# Editing an antibody Fv against ribonuclease VapC

The target is ribonuclease VapC from Thermococcaceae. The site spans several helices and adjoining loops, with a mix of charged, polar and nonpolar side chains.

Target sequence: MGGVAVVDTNVLLYSVNRSSERYEEARDIINSLDRIVLPTIVVYEFVWNLAVAGASPQEAERTLSKILLNERVALADDRGYLLSAFELFGNLGLKHYNDSVILAIAKEVGTLASYDKKLRNRARKVGIKTIPEVLE

Starting Fv: VH: QVQLVESGGGLVKPGGSLRLSCVSSGFTFSKYIMSWVRQAPGGGLEWVANIYRDGNDVYYVDSVKGRFTSSRDNTKNSLFLQLNSLRAEDTGIYYCTRFRGGFDNWGQGTLVTVSS VL: DVVLTQSPLSLPVILGQPASISCRSSQSSSKKLGFGNLNWFQQRPGQSPRRLIYKISNRDSGVPERFSGSGSGTDFTLEISRVEAEDVGIYYCMQIGLYTETFGQGTKVEIK

All structures and binding effects here are computed, so treat them as plausible guesses rather than measurements. H: and L: mark the binder's heavy and light chains, and unprefixed residues belong to the target. Numbering is sequential along each chain. Each trial is compared with the baseline, the best design so far.

## Trial 1: L:p.Asn37Met

L:p.Asn37Met is predicted to help binding and joins the baseline. In CDR-L1, L:Asn37 rests against the target's loop residue Ser19. Methionine keeps that contact and adds a hydrogen bond to Ser19 through its own backbone. Meanwhile, L:Gly34 loses its backbone bond to Ser19, and L:Tyr99 loses its bond to the Thr63 backbone. The benefit may come from how the loop settles, though the contacts alone don't show why the trade pays.

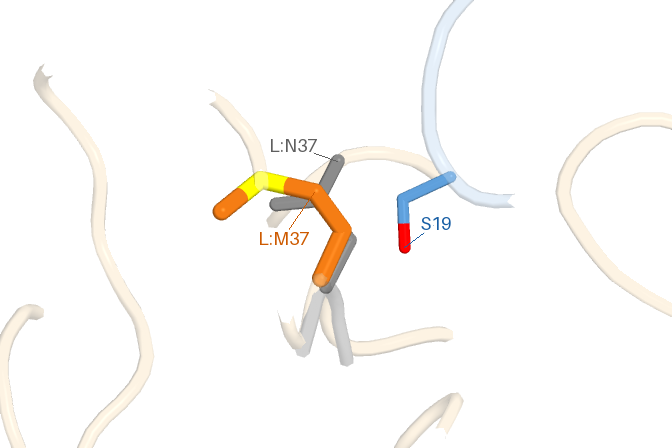
L:p.Asn37Met beside Ser19, with the old side chain gray, the new one orange and the target's residues blue. These views use one predicted model apiece and draw its polar contacts as dashes; some don't hold up in repeat predictions, and the text doesn't count them.

## Trial 2: H:p.Phe99Ile

After H:p.Phe99Ile, modelled binding moves sharply downward, so the baseline stays. H:Phe99 in CDR-H3 lies against Arg18, whereas the isoleucine variant cannot be placed reliably on the target. A flat aromatic ring suits packing against arginine, and a branched aliphatic chain probably cannot stand in for it.

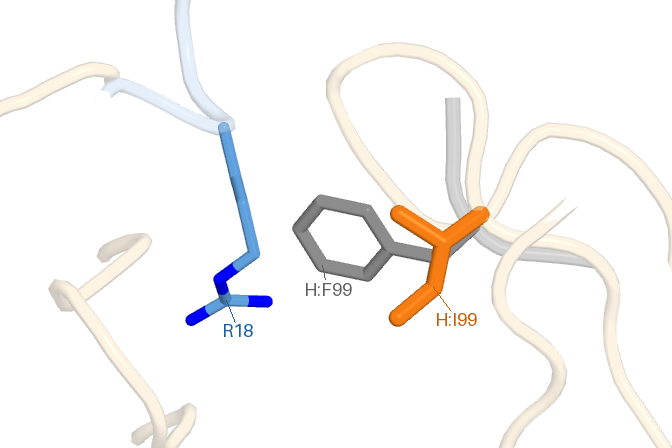
H:p.Phe99Ile near Arg18, with the variant laid onto the earlier design's pose.

## Trial 3: H:p.Tyr59Asn

With H:p.Tyr59Asn, predicted binding roughly stays put, and the edit is not kept. H:Tyr59 in CDR-H2 touches Arg62 and hydrogen-bonds to Lys66, while asparagine bonds to Arg62 instead. Elsewhere, H:Asp57 gains a salt bridge with Arg62 and the L:Thr100 backbone bonds to Arg18, but L:Lys55 loses its bridge with Glu21. These changes plausibly cancel out.

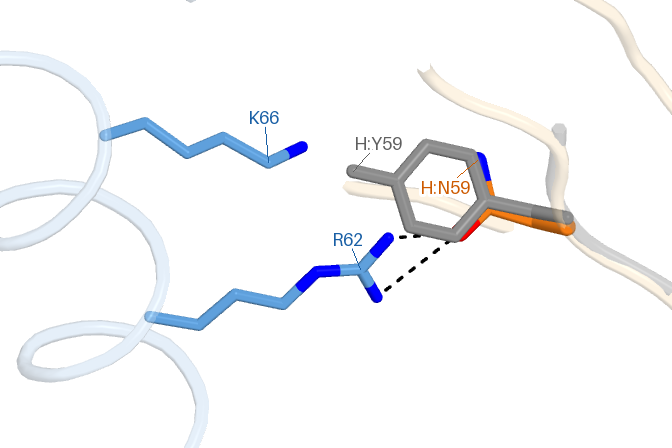
H:p.Tyr59Asn with Arg62 and Lys66.

## Trial 4: H:p.Tyr59Leu/L:p.Phe35Leu

Incorporating H:p.Tyr59Leu/L:p.Phe35Leu is expected to reduce affinity greatly, and both edits are dropped. In the baseline, L:Phe35 of CDR-L1 nestles among Leu13, Asn17, Leu50 and Ala53, a largely nonpolar patch. The variant has no dependable docking geometry. Leucine may fill that patch poorly, and it cannot reproduce the H:Tyr59 hydrogen bond to Lys66, but the two effects cannot be separated.

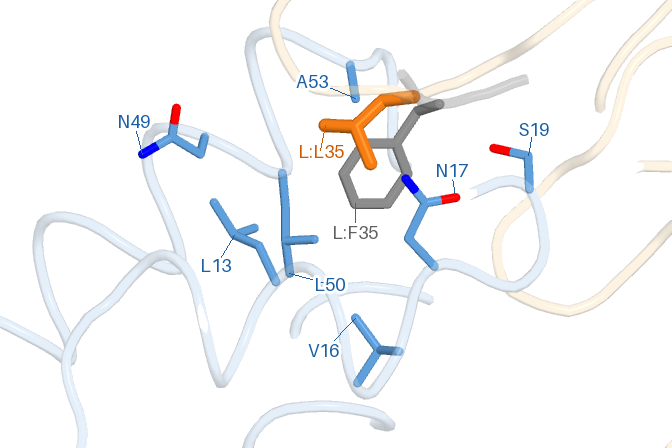
L:p.Phe35Leu among Leu13, Val16, Asn17, Leu50 and Ala53.

## Trial 5: H:p.Tyr52Glu/L:p.Phe35Val

Due to H:p.Tyr52Glu/L:p.Phe35Val, the modelled interaction is severely undermined, so the baseline holds. H:Tyr52 in CDR-H2 both hydrogen-bonds to Arg18 and leans on it. Glutamate could in principle pair with arginine, but it gives up the ring, while valine offers the nonpolar patch much less surface than L:Phe35. The resulting complex is too uncertain to read, and either edit could be responsible.

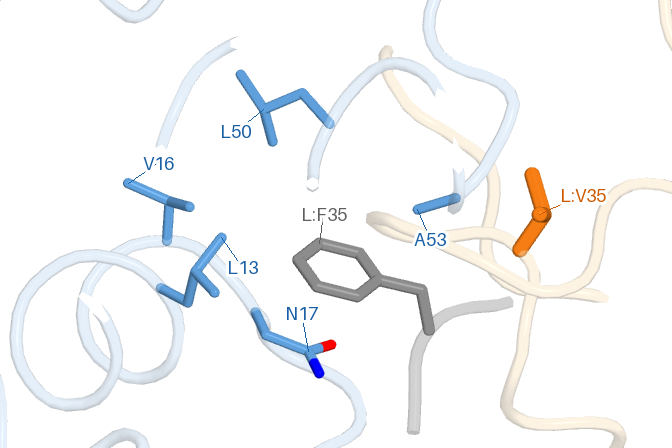
L:p.Phe35Val laid onto the earlier design's pose, with Leu13, Val16, Asn17, Leu50 and Ala53.

## Trial 6: H:p.Phe99Ser

H:p.Phe99Ser hurts predicted binding badly and is discarded. The ring that lies against Arg18 is gone, and no convincing bound arrangement emerges. Since small, polar serine and hydrophobic isoleucine both fall short, the likely requirement is phenylalanine's broad aromatic face.

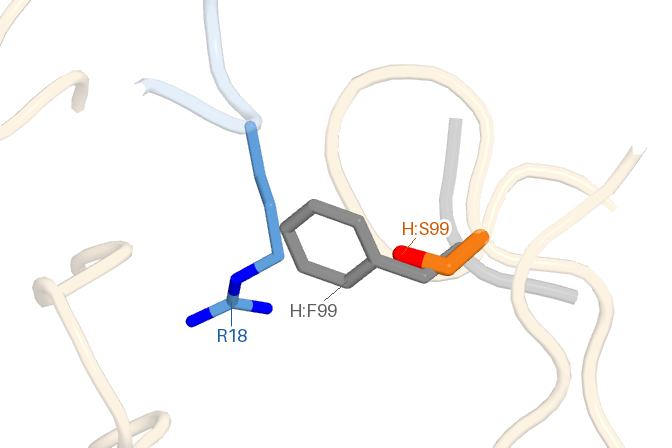
H:p.Phe99Ser beside Arg18.

## Trial 7: L:p.Gly97Arg

After L:p.Gly97Arg, computed binding moves downward from the baseline, so glycine stays. L:Gly97 in CDR-L3 bonds to Arg18 through its backbone. Arginine preserves that bond and adds a hydrogen bond to the Gly54 backbone and a salt bridge with Glu59. The contacts therefore don't explain the loss. Loop strain or the cost of immobilizing a long, charged side chain might.

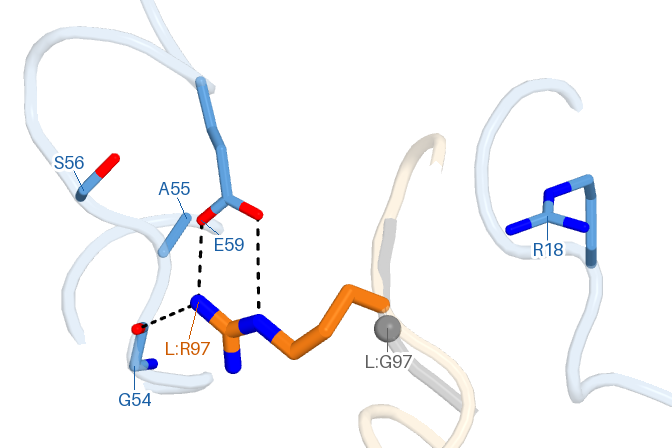
L:p.Gly97Arg with Arg18, Gly54, Ala55, Ser56 and Glu59.

## Trial 8: H:p.Ile33Leu

With H:p.Ile33Leu, predicted binding goes down steeply, and the baseline is unchanged. H:Ile33 in CDR-H1 fits against Arg18 and Tyr23, but the leucine variant finds no trustworthy position. The two side chains are isomers that branch at different carbons, which suggests that shape matters here beyond hydrophobicity.

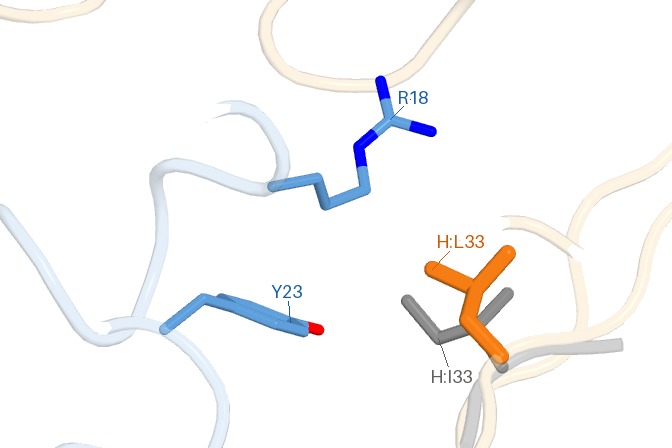
H:p.Ile33Leu next to Arg18 and Tyr23.

## Trial 9: L:p.Leu33Ile/L:p.Ile96Thr

Incorporating L:p.Leu33Ile/L:p.Ile96Thr is predicted to cut affinity heavily, so neither edit is kept. L:Leu33 in CDR-L1 contacts Asn49, Val52 and Ala53, and its backbone bonds to Asn17. Isoleucine there makes no lasting contact with the target.

In CDR-L3, threonine trades the packing of L:Ile96 against Arg18 and Ser19 for a hydrogen bond to Ser19. H:Gly101 gains a backbone-to-backbone bond with Arg18, while L:Lys55 stops resting on Glu21. Lost packing may outweigh the new bonds, though neither edit is tested alone.

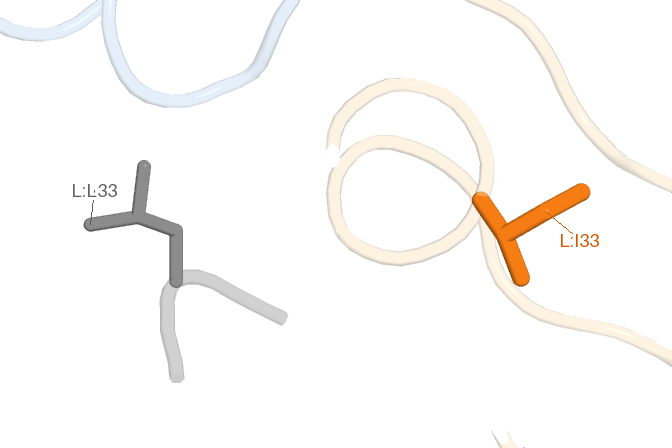
L:p.Leu33Ile, with the old binder laid onto the new pose.

## Trial 10: H:p.Asn50Asp/L:p.Leu33Asn

Due to H:p.Asn50Asp/L:p.Leu33Asn, the computed interaction is reinforced, and both edits enter the baseline. H:Asn50 in CDR-H2 only grazes Arg18, whereas the similarly sized, negatively charged aspartate forms a salt bridge with it. L:Asn33 keeps the backbone bond to Asn17 and replaces leucine's packing with a hydrogen bond to the Asn49 backbone.

L:Phe35 also reaches Val16 and the L:Thr100 backbone bonds to Arg18, although the bridge from L:Lys55 to Glu21 is lost. Both edits make chemical sense, and the credit belongs to the pair.

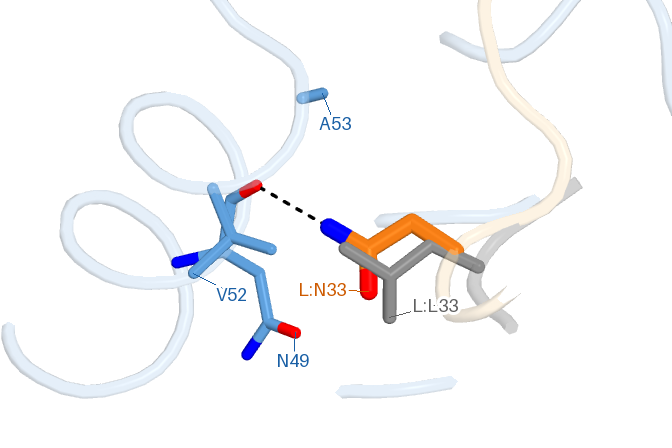
L:p.Leu33Asn with Asn49, Val52 and Ala53.

## Trial 11: L:p.Leu98Pro

L:p.Leu98Pro greatly hurts modelled binding and is left behind. L:Leu98 in CDR-L3 sits against Glu59 and bonds to Arg18 through its backbone. The variant's placement is unresolved. Proline restricts backbone geometry and lacks an amide hydrogen, so it may distort this stretch of the loop.

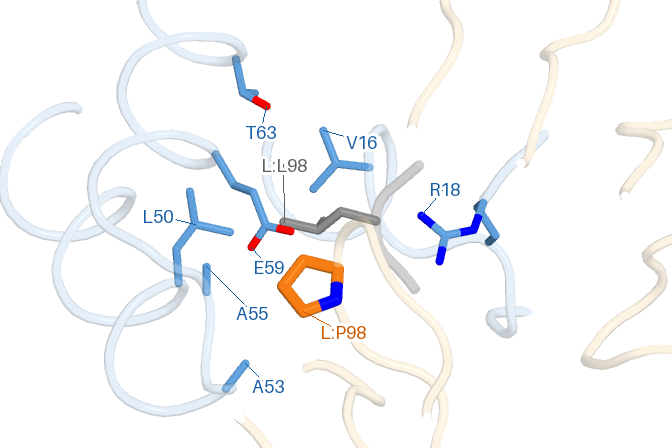
L:p.Leu98Pro with Val16, Arg18, Leu50, Ala53, Ala55, Glu59 and Thr63.

## Trial 12: L:p.Leu98Tyr

After L:p.Leu98Tyr, predicted binding moves far downward, so leucine remains. No reliable complex shows whether the Arg18 and Glu59 contacts survive. Tyrosine lacks proline's backbone restriction but may be too bulky. Together, the two variants suggest that leucine's size and shape help seat the loop.

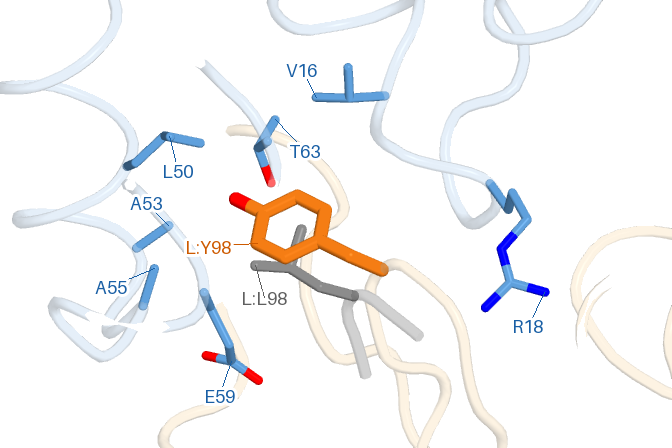
L:p.Leu98Tyr amid Val16, Arg18, Leu50, Ala53, Ala55, Glu59 and Thr63.

## Trial 13: H:p.Tyr32Glu/L:p.Gly97Glu

With H:p.Tyr32Glu/L:p.Gly97Glu, computed binding goes down sharply, and the pair is rejected. H:Tyr32 in CDR-H1 lies against Glu24, so glutamate there could bring like charges together. Replacing L:Gly97 may burden the loop that holds Arg18, which would also fit the arginine result. With two edits and no credible bound structure, both explanations are tentative.

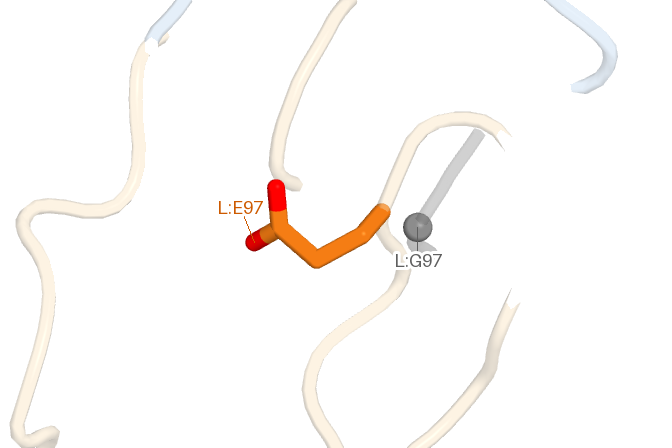
Close-up of L:p.Gly97Glu.

## Trial 14: L:p.Phe35Val

Incorporating L:p.Phe35Val alone is expected to reduce affinity drastically, so phenylalanine is retained. The baseline ring covers Leu13, Val16, Asn17, Leu50 and Ala53, and the valine variant has no well-defined binding mode. Here the edit is isolated, and the likely problem is an underfilled nonpolar patch. That agrees with trials 4 and 5 without clearing their heavy-chain edits.

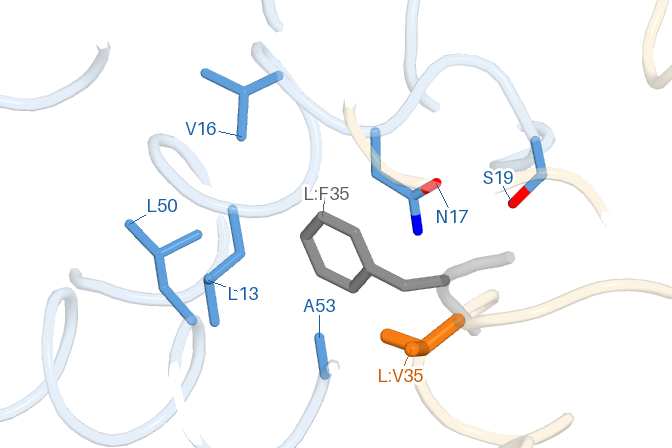
L:p.Phe35Val with Leu13, Val16, Asn17, Ser19, Leu50 and Ala53.

## Trial 15: L:p.Gly36Asn

Due to L:p.Gly36Asn, the predicted interaction is reinforced, and the edit is adopted. L:Gly36 in CDR-L1 hardly reaches Ser19. Asparagine supplies an amide side chain that hydrogen-bonds to the Ala53 backbone, and L:Lys55 regains its salt bridge with Glu21. The new bond probably helps anchor the loop next to L:Phe35.

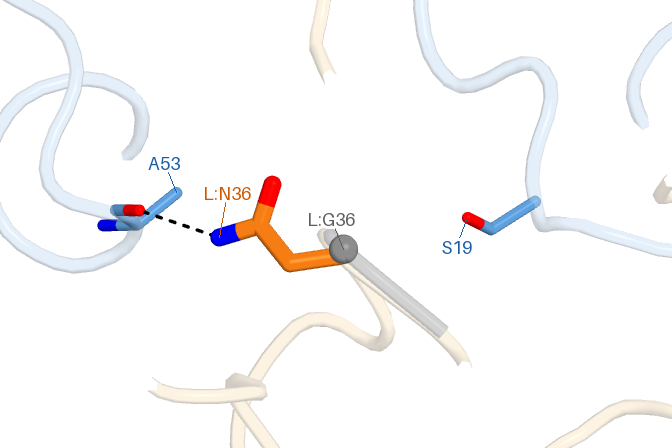
L:p.Gly36Asn with Ser19 and Ala53.

## The design with H:p.Asn50Asp/L:p.Leu33Asn/L:p.Gly36Asn/L:p.Asn37Met

The overall best design carries the edits from trials 1, 10 and 15 and is predicted to bind far better than the start, with a confidently modelled interface.

Final Fv: VH: QVQLVESGGGLVKPGGSLRLSCVSSGFTFSKYIMSWVRQAPGGGLEWVADIYRDGNDVYYVDSVKGRFTSSRDNTKNSLFLQLNSLRAEDTGIYYCTRFRGGFDNWGQGTLVTVSS VL: DVVLTQSPLSLPVILGQPASISCRSSQSSSKKNGFNMLNWFQQRPGQSPRRLIYKISNRDSGVPERFSGSGSGTDFTLEISRVEAEDVGIYYCMQIGLYTETFGQGTKVEIK

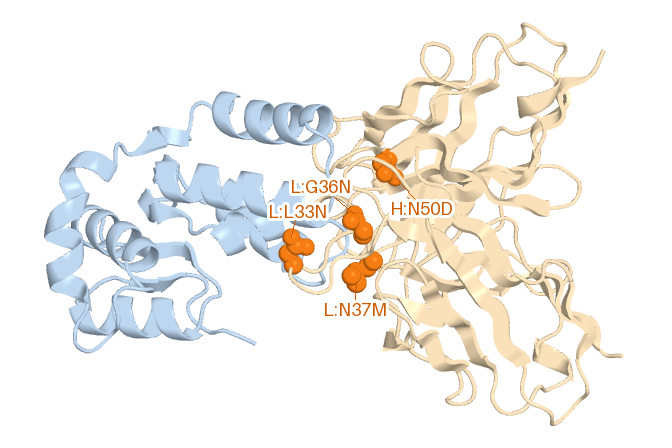
The whole final complex, with the target pale blue, the binder pale orange and the side chains that differ from the start as orange spheres.

## What VapC wants from a binder

The predictions favor surrounding Arg18. That means aromatic rings at H:Phe99 and H:Tyr52, branched packing from H:Ile33 and L:Ile96, carboxylates at H:Asp50 and L:Glu101, and backbone bonds from L:Gly97, L:Leu98 and L:Thr100.

They also favor a large aromatic at L:Phe35 for the patch around Leu13 and Leu50. Nearby, the amides of L:Asn33 and L:Asn36 bond to the target's backbone, and L:Met37 lies against Ser19. Complementary charges complete the modelled interface, with H:Lys31 and H:Arg53 facing Asp28, H:Asp57 facing Lys66, and L:Lys55 facing Glu21. H:Tyr59 appears more forgiving, at least toward asparagine.

The predictions argue against shrinking H:Phe99 or L:Phe35, changing the branching of H:Ile33, putting long charged residues at L:Gly97, or replacing L:Leu98 with proline or tyrosine. They favor adding polar partners where the binder only skims the target, while preserving the close packing around Arg18 and the nonpolar patch.